# Reshaping an antibody against a plant RNA-binding domain

The target is the double-stranded RNA-binding (DRBM) domain of Ribonuclease 3-like protein 2 from Arabidopsis thaliana. The site spans its β-strands, neighbouring loops and part of a helix.

Target sequence: HAKTKLNEICLKKKWPKPIYSVEEDRSSVQGKRFVCSAKIKITEEKTLYMKGDEQSKIKKAESSSAYHMIRALRK

Starting antibody Fv: VH: QVQLVESGGGVVQPGRSLRLSCAASGFTFSSYTMHWVRQTTGKGLEWVAIIGSDGSQKYYADSVKGRLTISRDNSKNTLYLQMNSLRVEDTALYYCARDLYGKGFNPDPFDIWGQGTMVTVSS VL: DIQMTQSPSTLSASVGDRVTITCRASQSVLSYLAWYQQKPGKAPNLLIYKASNLQSGVPSRFSGSGSGTEFTLTISSLQPDDFATYYCQQYLSQYTFGQGTRVEIK

The two are predicted to dock like this:
């Protein structure tokens, strides 16, 4: 639902939809960890990005990055 | 051994252009996200630009947008910074740096740095 | 923008001392905090990433701790080779470096 809220913010601001980049942390041999960054294009020359918390699942990592981006945008 | 070597710095007048190069060796250059970082005594370390491993994703610090362009040629193991409309505040030692994680466009710290090339913008 | 403030700006210590450098962020950076060492005339060298992970090849006397807005770099027993300036860096969003802490060895 954080991803949905971020999409709504971008629509209201007339910004393109958020883009998510997920990477696997391969330093752990015990289990897979994922980190996502959310990217928002504000203008042709300005893109904001925000990393989220490490998560055990891709969709959770995406939601975490959206959550932190929303908090950054509301400030 | 893993090495980055910058070149192309020099003294130029404001409004002019300069192209920096960074030659990579000792690692698979095409697998790594790369950065430019600059350093002055006044502002310290300042990140400038990032480019993804295949060159398709690029982002810049606000202070340099519209004037500086990062690019790469993976067949030559070389990273570039095209610097246009240079200003006195662009005077700095410019480093190229390798992203720690390597793949993807999820920014991490820099594990390998070059020794830098000096750019001086003055009348 | 996320501002990073280091303290102290300069410190003097003797070989064998325990040295602690702090880095404070203007807002939470989670654990996305790195530490670099820079010796005169050289490029920075990565010491710590993700607040507490020691980079390969870095001596075990270096350690990092903290999360959110407050972080520390500790050198458990200062060595002559540790004379340098130390920088913190947030990489949660829009990379920002601290202003540096110069460590002088007597």
């Amino acid at each position: 639902h954080a991803k949905t809220k971020l999409n709504e913010i971008c629509l209201k601001k007339k910004w393109p939809k958020p883009i998510y980049s997920v990477e696997e942390d391969r330093s752990s041999v015990q289990g897979k960890r994922f980190v996502c960054s959310a990217k928002i294009k504000i203008t042709e020359e300005k893109t904001l990005y925000m990393k989220g918390d490490e998560q055990s699942k891709i969709k959770k990592a995406e939601s975490s990055s959206a959550y932190h981006m929303i908090r950054a945008l509301r400030k | 051994q893993v090495q980055l070597v910058e070149s192309g710095g020099g003294v130029v007048q404001p409004g002019r252009s300069l192209r920096l190069s960074c030659a990579a060796s000792g690692f698979t250059f095409s697998s790594y996200t790369m950065h430019w970082v600059r350093q002055t005594t006044g502002k310290g370390l300042e990140w400038v630009a990032i480019i993804g491993s295949d060159g398709s994703q690029k982002y810049y610090a606000d202070s340099v947008k519209g004037r500086l362009t990062i690019s790469r040629d993976n067949s030559k193991n070389t990273l570039y910074l095209q610097m246009n409309s240079l200003r006195v505040e662009d005077t700095a030692l410019y480093y190229c740096a390798r992203d720690l994680y390597g793949k993807g466009f999820n920014p991490d710290p820099f594990d390998i740095w070059g020794q830098g090339t000096m750019v001086t913008v003055s009348s | 923008d996320i501002q990073m403030t280091q303290s102290p700006s300069t410190l003097s210590a003797s070989v064998g001392d325990r040295v602690t450098i702090t880095c404070r962020a203007s807002q939470s950076v989670l654990s996305y905090l790195a530490w670099y060492q820079q010796k005169p005339g050289k490029a920075p060298n990565l010491l710590i990433y993700k607040a507490s992970n020691l980079q390969s090849g870095v001596p075990s006397r270096f350690s990092g701790s903290g999360s959110g807005t407050e972080f520390t770099l500790t050198i458990s027993s200062l060595q002559p080779d540790d004379f340098a300036t130390y920088y913190c860096q947030q990489y949660l969003s829009q990379y920002t470096f601290g202003q540096g802490t110069r460590v002088e060895i007597k």

All structures and changes in binding described here are computed predictions, not measurements. H: and L: mark the antibody's heavy and light chains, and unprefixed residues belong to the target. Numbering runs sequentially along each chain.

## Step 1: L:p.Ser93Lys

In CDR-L3, L:Ser93 hydrogen-bonds to the Tyr49 backbone and rests against Met50. What does a long, charged lysine do here?

Result: It scores far below the starting design. No reliable pose emerges, so crowding beside the strand is only a guess.

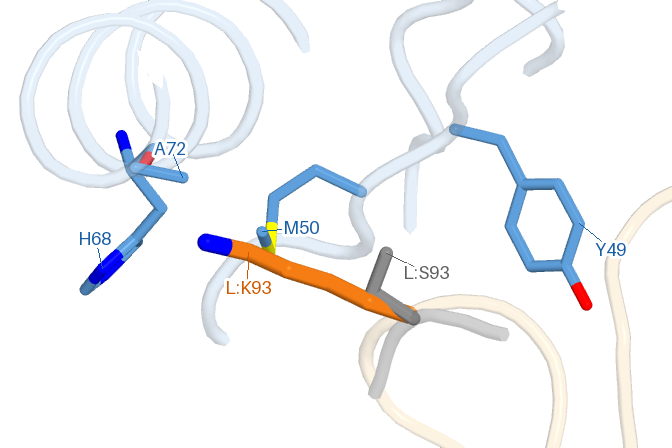
L:p.Ser93Lys is overlaid on the earlier pose, with the old side chain gray, the new one orange, and target residues Tyr49, Met50, His68 and Ala72 blue. In every panel, a dashed line is a polar contact in that particular model; some don't hold up in repeat predictions, and the text doesn't count them.

## Step 2: L:p.Leu92Ala

L:Leu92 lies against Met50 and Lys51 and shares a backbone-to-backbone hydrogen bond with Lys51. What follows from trimming it to alanine?

Result: Alanine scores above the start, and this design becomes the current lead. The side-chain packing goes but the backbone bond stays, while H:Asn106 gains a bond to Ser37. A smaller residue may let the backbones meet more comfortably.

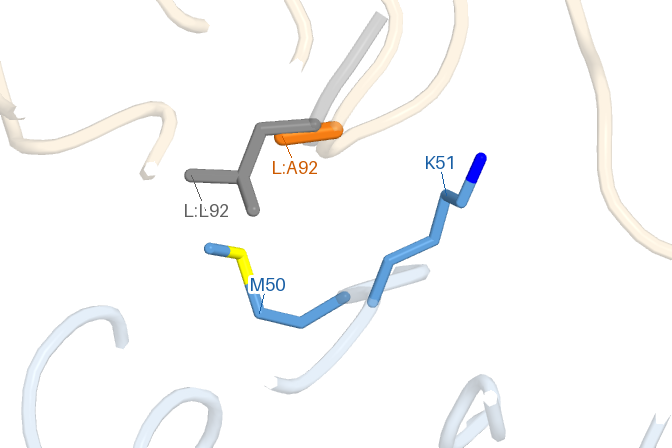
L:p.Leu92Ala appears with Met50 and Lys51.

## Step 3: L:p.Ala92Gly

L:Ala92 makes only that backbone bond to Lys51. Does its methyl group matter?

Result: Glycine scores below the current lead. The bond survives, but L:Gln27 loses its packing against Ala72. Glycine probably leaves the loop too flexible.

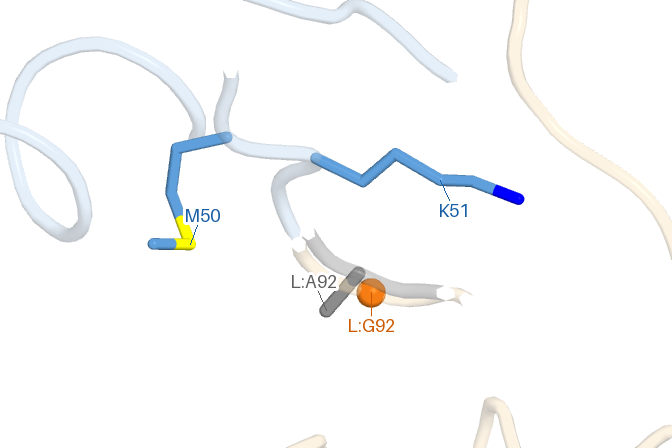
L:p.Ala92Gly is shown beside Met50 and Lys51.

## Step 4: L:p.Ser31Lys

L:Ser31, in CDR-L1, has no lasting target contact. What does lysine bring?

Result: It scores level with the current lead and is set aside. Lysine finds no steady partner either.

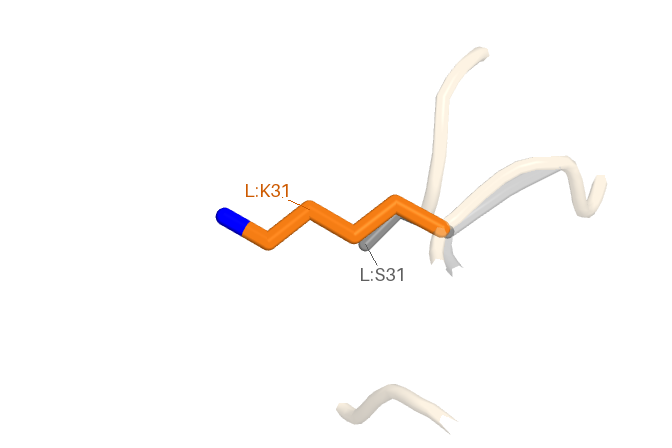
L:p.Ser31Lys has no target residue close enough to draw.

## Step 5: H:p.Pro107Phe

In CDR-H3, H:Pro107 hydrogen-bonds through its backbone to Lys51. How does an aromatic ring fare here?

Result: Scoring above the current lead, the change is kept. H:Phe107 retains the bond and settles against Tyr49, which H:Tyr59 and L:Gln94 no longer cover. Contact between the two aromatic rings plausibly explains the gain.

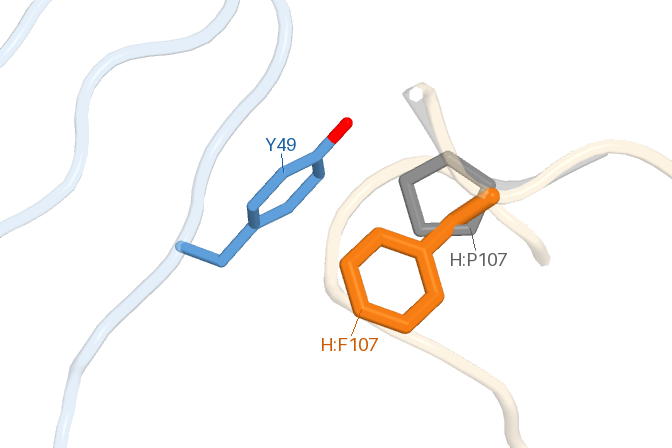
H:p.Pro107Phe appears with Tyr49.

## Step 6: H:p.Leu100Tyr

H:Leu100, also in CDR-H3, makes no steady target contact. Does tyrosine alter the picture?

Result: The two designs score alike, so leucine stays. The larger side chain also fails to engage the target.

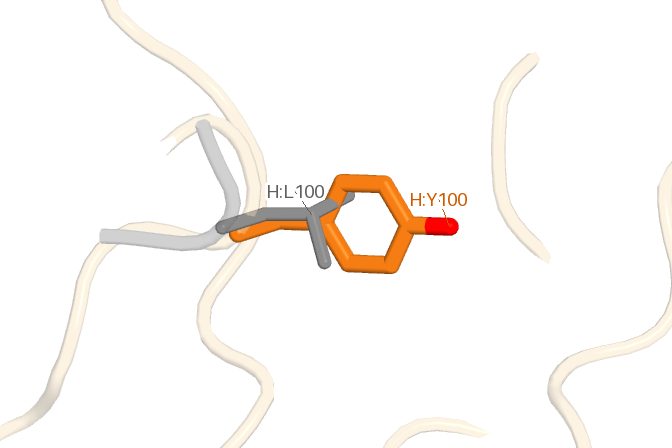
H:p.Leu100Tyr is shown with no target residue nearby.

## Step 7: H:p.Tyr59Asp/H:p.Tyr101Val/L:p.Leu30Val/L:p.Tyr91Arg

H:Tyr59 grazes Lys39, and H:Tyr101 bonds to Arg26 and Ser27. L:Leu30 covers Gly52, Asp53 and His68, while the L:Tyr91 backbone bonds to Lys51. What happens when all four change?

Result: The combination scores far below the current lead. The pose shifts, H:Val101 disengages, L:Val30 keeps only His68, and H:Phe107 leaves Tyr49. Lost packing may contribute, but no single change can be blamed.

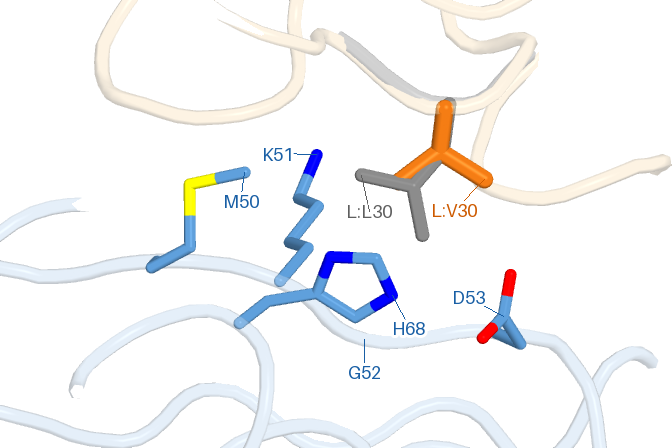
L:p.Leu30Val appears with Met50, Lys51, Gly52, Asp53 and His68.

## Step 8: L:p.Gln27Glu/L:p.Tyr49Arg/L:p.Tyr91Asn/L:p.Ser93Gly

L:Gln27 brushes Ala72, and the framework residue L:Tyr49 brushes Ser27. L:Tyr91 bonds to Lys51, and L:Ser93 to the target's Tyr49. How does this set compare?

Result: It scores far below the current lead. L:Glu27 reaches Lys75, but L:Asn91 and L:Gly93 lose their predecessors' hydrogen bonds. A looser CDR-L3 is a likely cause, though the individual effects cannot be separated.

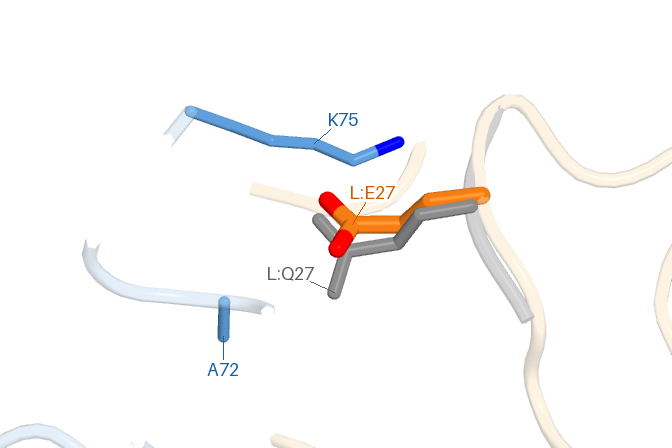
L:p.Gln27Glu is drawn with Ala72 and Lys75.

## Step 9: L:p.Ser93Asn

L:Ser93 bonds to the Tyr49 backbone. Can another polar side chain do that job?

Result: Asparagine scores far below serine. It only skims Tyr49 and Met50, without the bond, suggesting that serine's short reach matters.

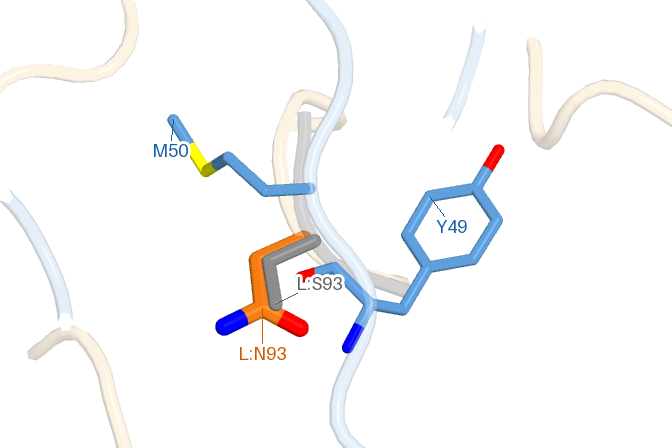
L:p.Ser93Asn appears with Tyr49 and Met50.

## Step 10: H:p.Asp108Asn

H:Asp108, in CDR-H3, forms a salt bridge with Lys51. What does removing its charge do?

Result: The variant scores about even with the current lead and is not kept. Asparagine hydrogen-bonds to Lys51, and less repulsion from nearby Glu23 may offset the lost bridge.

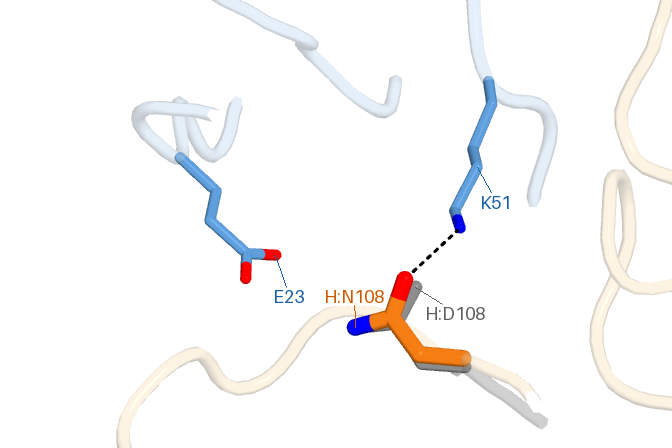
H:p.Asp108Asn is shown with Glu23 and Lys51.

## Step 11: L:p.Ala92Leu

L:Ala92 holds Lys51 backbone to backbone. With H:Phe107 now present, how does leucine compare?

Result: The reversal scores far below the current lead, despite restoring packing against Met50 and Lys51. More contact need not help, since bulk here may strain the surrounding fit.

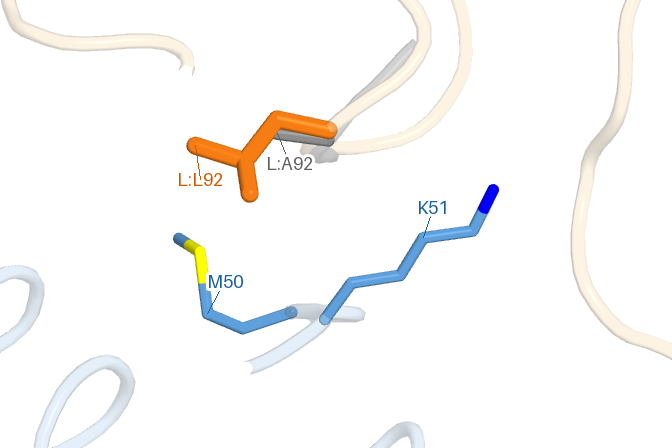
L:p.Ala92Leu appears beside Met50 and Lys51.

## Step 12: L:p.Leu30Asn

From CDR-L1, L:Leu30 leans on Gly52, Asp53 and His68. What about a polar residue of similar size?

Result: Asparagine scores far below leucine, making only glancing contact with Lys51, Asp53 and His68. This patch between loop and helix appears to prefer a nonpolar cover.

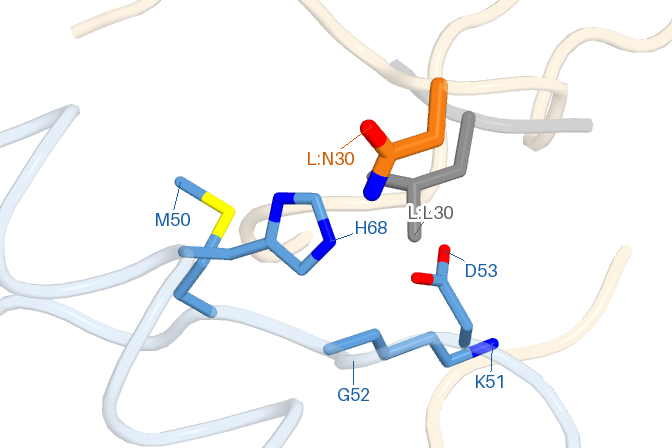
L:p.Leu30Asn is drawn with Met50, Lys51, Gly52, Asp53 and His68.

## Step 13: H:p.Tyr101Asn/H:p.Phe107Met/H:p.Asp108Gly/L:p.Tyr32Arg

H:Tyr101 engages Arg26 and Ser27. H:Phe107, H:Asp108 and L:Tyr32 all contact Lys51, with H:Phe107 also meeting Tyr49 and L:Tyr32 meeting Gly52. What comes of replacing them together?

Result: The design scores far below the current lead and has no dependable pose. Arginine near Lys51 could be repelled, but the cause remains unresolved.

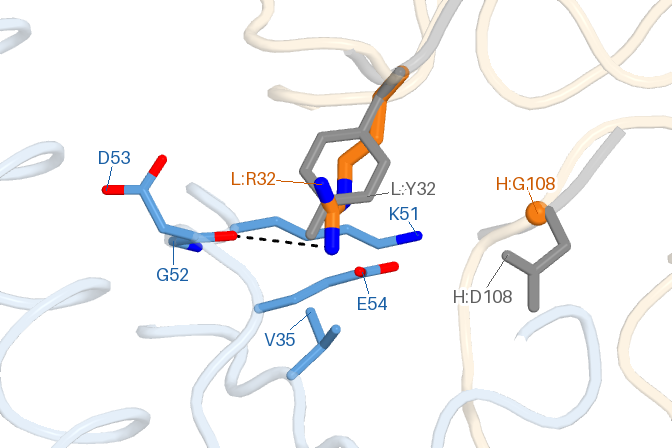
L:p.Tyr32Arg/H:p.Asp108Gly appears with Val35 and Lys51 through Glu54.

## Step 14: H:p.Tyr59Gln

H:Tyr59, in CDR-H2, only just reaches Lys39. How does a flexible amide fare?

Result: Glutamine scores on a par with tyrosine, which stays. It touches and hydrogen-bonds to Tyr49, but H:Asn106 loses its own bond there, perhaps an even trade.

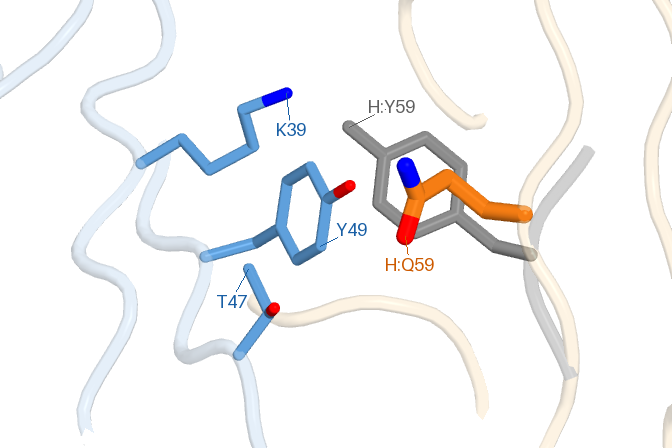
H:p.Tyr59Gln is shown with Lys39, Thr47 and Tyr49.

## Step 15: H:p.Tyr101Gln/L:p.Tyr32Phe/L:p.Lys50Leu/L:p.Ala92Val

H:Tyr101 bonds to Arg26 and Ser27, L:Tyr32 to Gly52, and L:Ala92 to Lys51. In CDR-L2, L:Lys50 forms salt bridges with Asp25 and Glu54. How do these mostly nonpolar replacements perform?

Result: They score far below the current lead, and the pose is uncertain. Losing the hydroxyl of L:Tyr32, losing the charge of L:Lys50 or enlarging L:Ala92 could each contribute.

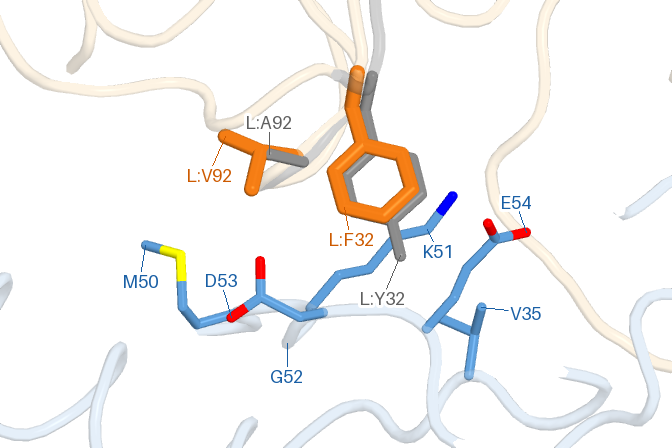
L:p.Tyr32Phe/L:p.Ala92Val appears with Val35 and Met50 through Glu54.

## Step 16: H:p.Leu100Tyr/H:p.Asn106Ser/H:p.Asp108Asn/L:p.Tyr95Thr

H:Asn106 touches Glu23 and bonds to Tyr49 and Lys51, while H:Asp108 pairs with Lys51. Neither H:Leu100 nor L:Tyr95 has a steady target contact. What is the combined effect?

Result: The set scores above the current lead, and all four changes carry forward. H:Ser106 hydrogen-bonds to Glu23, H:Asn108 to Lys51, and H:Tyr59 to the Thr47 backbone. H:Tyr100 and L:Thr95 remain unengaged. H:p.Leu100Tyr and H:p.Asp108Asn are each neutral alone, so the gain presumably involves the other changes or their interplay.

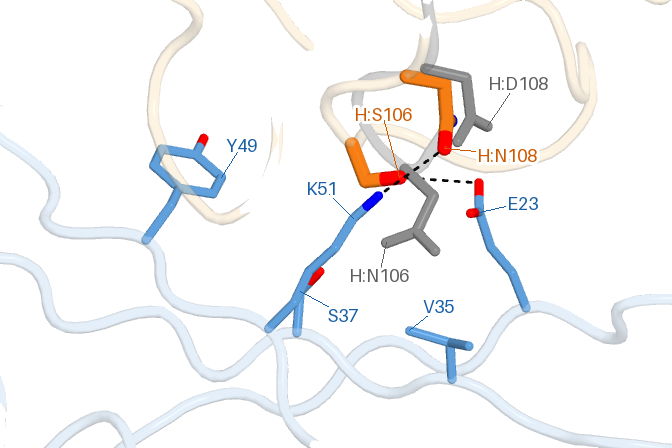
H:p.Asn106Ser/H:p.Asp108Asn is drawn with Glu23, Val35, Ser37, Tyr49 and Lys51.

## Step 17: L:p.Tyr32Asn

In CDR-L1, L:Tyr32 lies against Val35 and Lys51 and bonds to the Gly52 backbone. What does a shorter polar residue do?

Result: Asparagine scores below the current lead. It keeps only the Lys51 contact, probably lacking the reach for Val35 and Gly52.

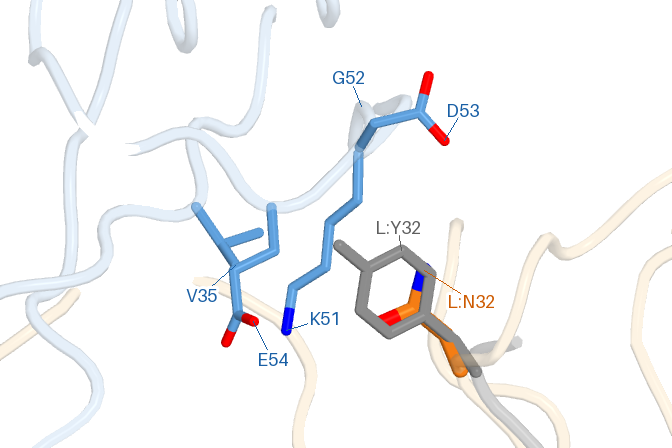
L:p.Tyr32Asn appears with Val35 and Lys51 through Glu54.

## The resulting design

The best design comes from step 16 and scores far above the start in predicted binding. It carries H:p.Leu100Tyr/H:p.Asn106Ser/H:p.Pro107Phe/H:p.Asp108Asn/L:p.Leu92Ala/L:p.Tyr95Thr.

Final sequence: VH: QVQLVESGGGVVQPGRSLRLSCAASGFTFSSYTMHWVRQTTGKGLEWVAIIGSDGSQKYYADSVKGRLTISRDNSKNTLYLQMNSLRVEDTALYYCARDYYGKGFSFNPFDIWGQGTMVTVSS VL: DIQMTQSPSTLSASVGDRVTITCRASQSVLSYLAWYQQKPGKAPNLLIYKASNLQSGVPSRFSGSGSGTEFTLTISSLQPDDFATYYCQQYASQTTFGQGTRVEIK

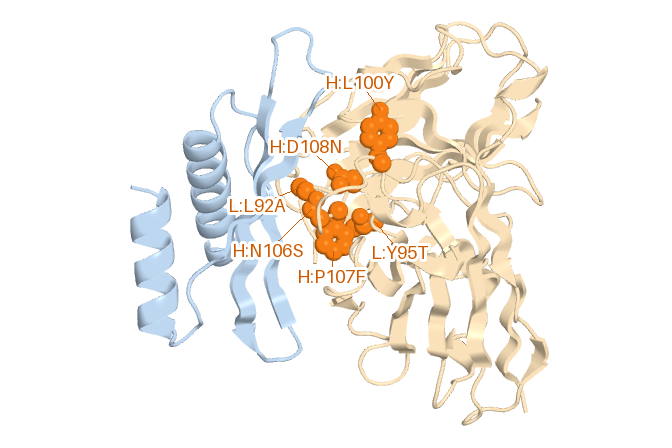
The whole complex shows the target in pale blue, the antibody in pale orange and the changed side chains as orange spheres.

What does this target want? The predictions favor hydrogen bonds along its Tyr49 to Gly52 stretch, centred on Lys51. Small CDR-L3 residues suit this strand: L:Ala92 pairs with the Lys51 backbone and L:Ser93 bonds to that of Tyr49.

Around them, the predictions favor larger side chains: aromatic H:Phe107 against Tyr49, nonpolar L:Leu30 near His68, and L:Tyr32 spanning Val35, Lys51 and Gly52. Neutral, polar H:Ser106 and H:Asn108 serve Glu23 and Lys51, and positive L:Lys50 meets Asp25 and Glu54, although none of these three has a benefit shown in isolation.

The changes to avoid, by these predictions, are leucine or glycine in place of L:Ala92, larger residues at L:Ser93, and asparagine in place of L:Leu30 or L:Tyr32.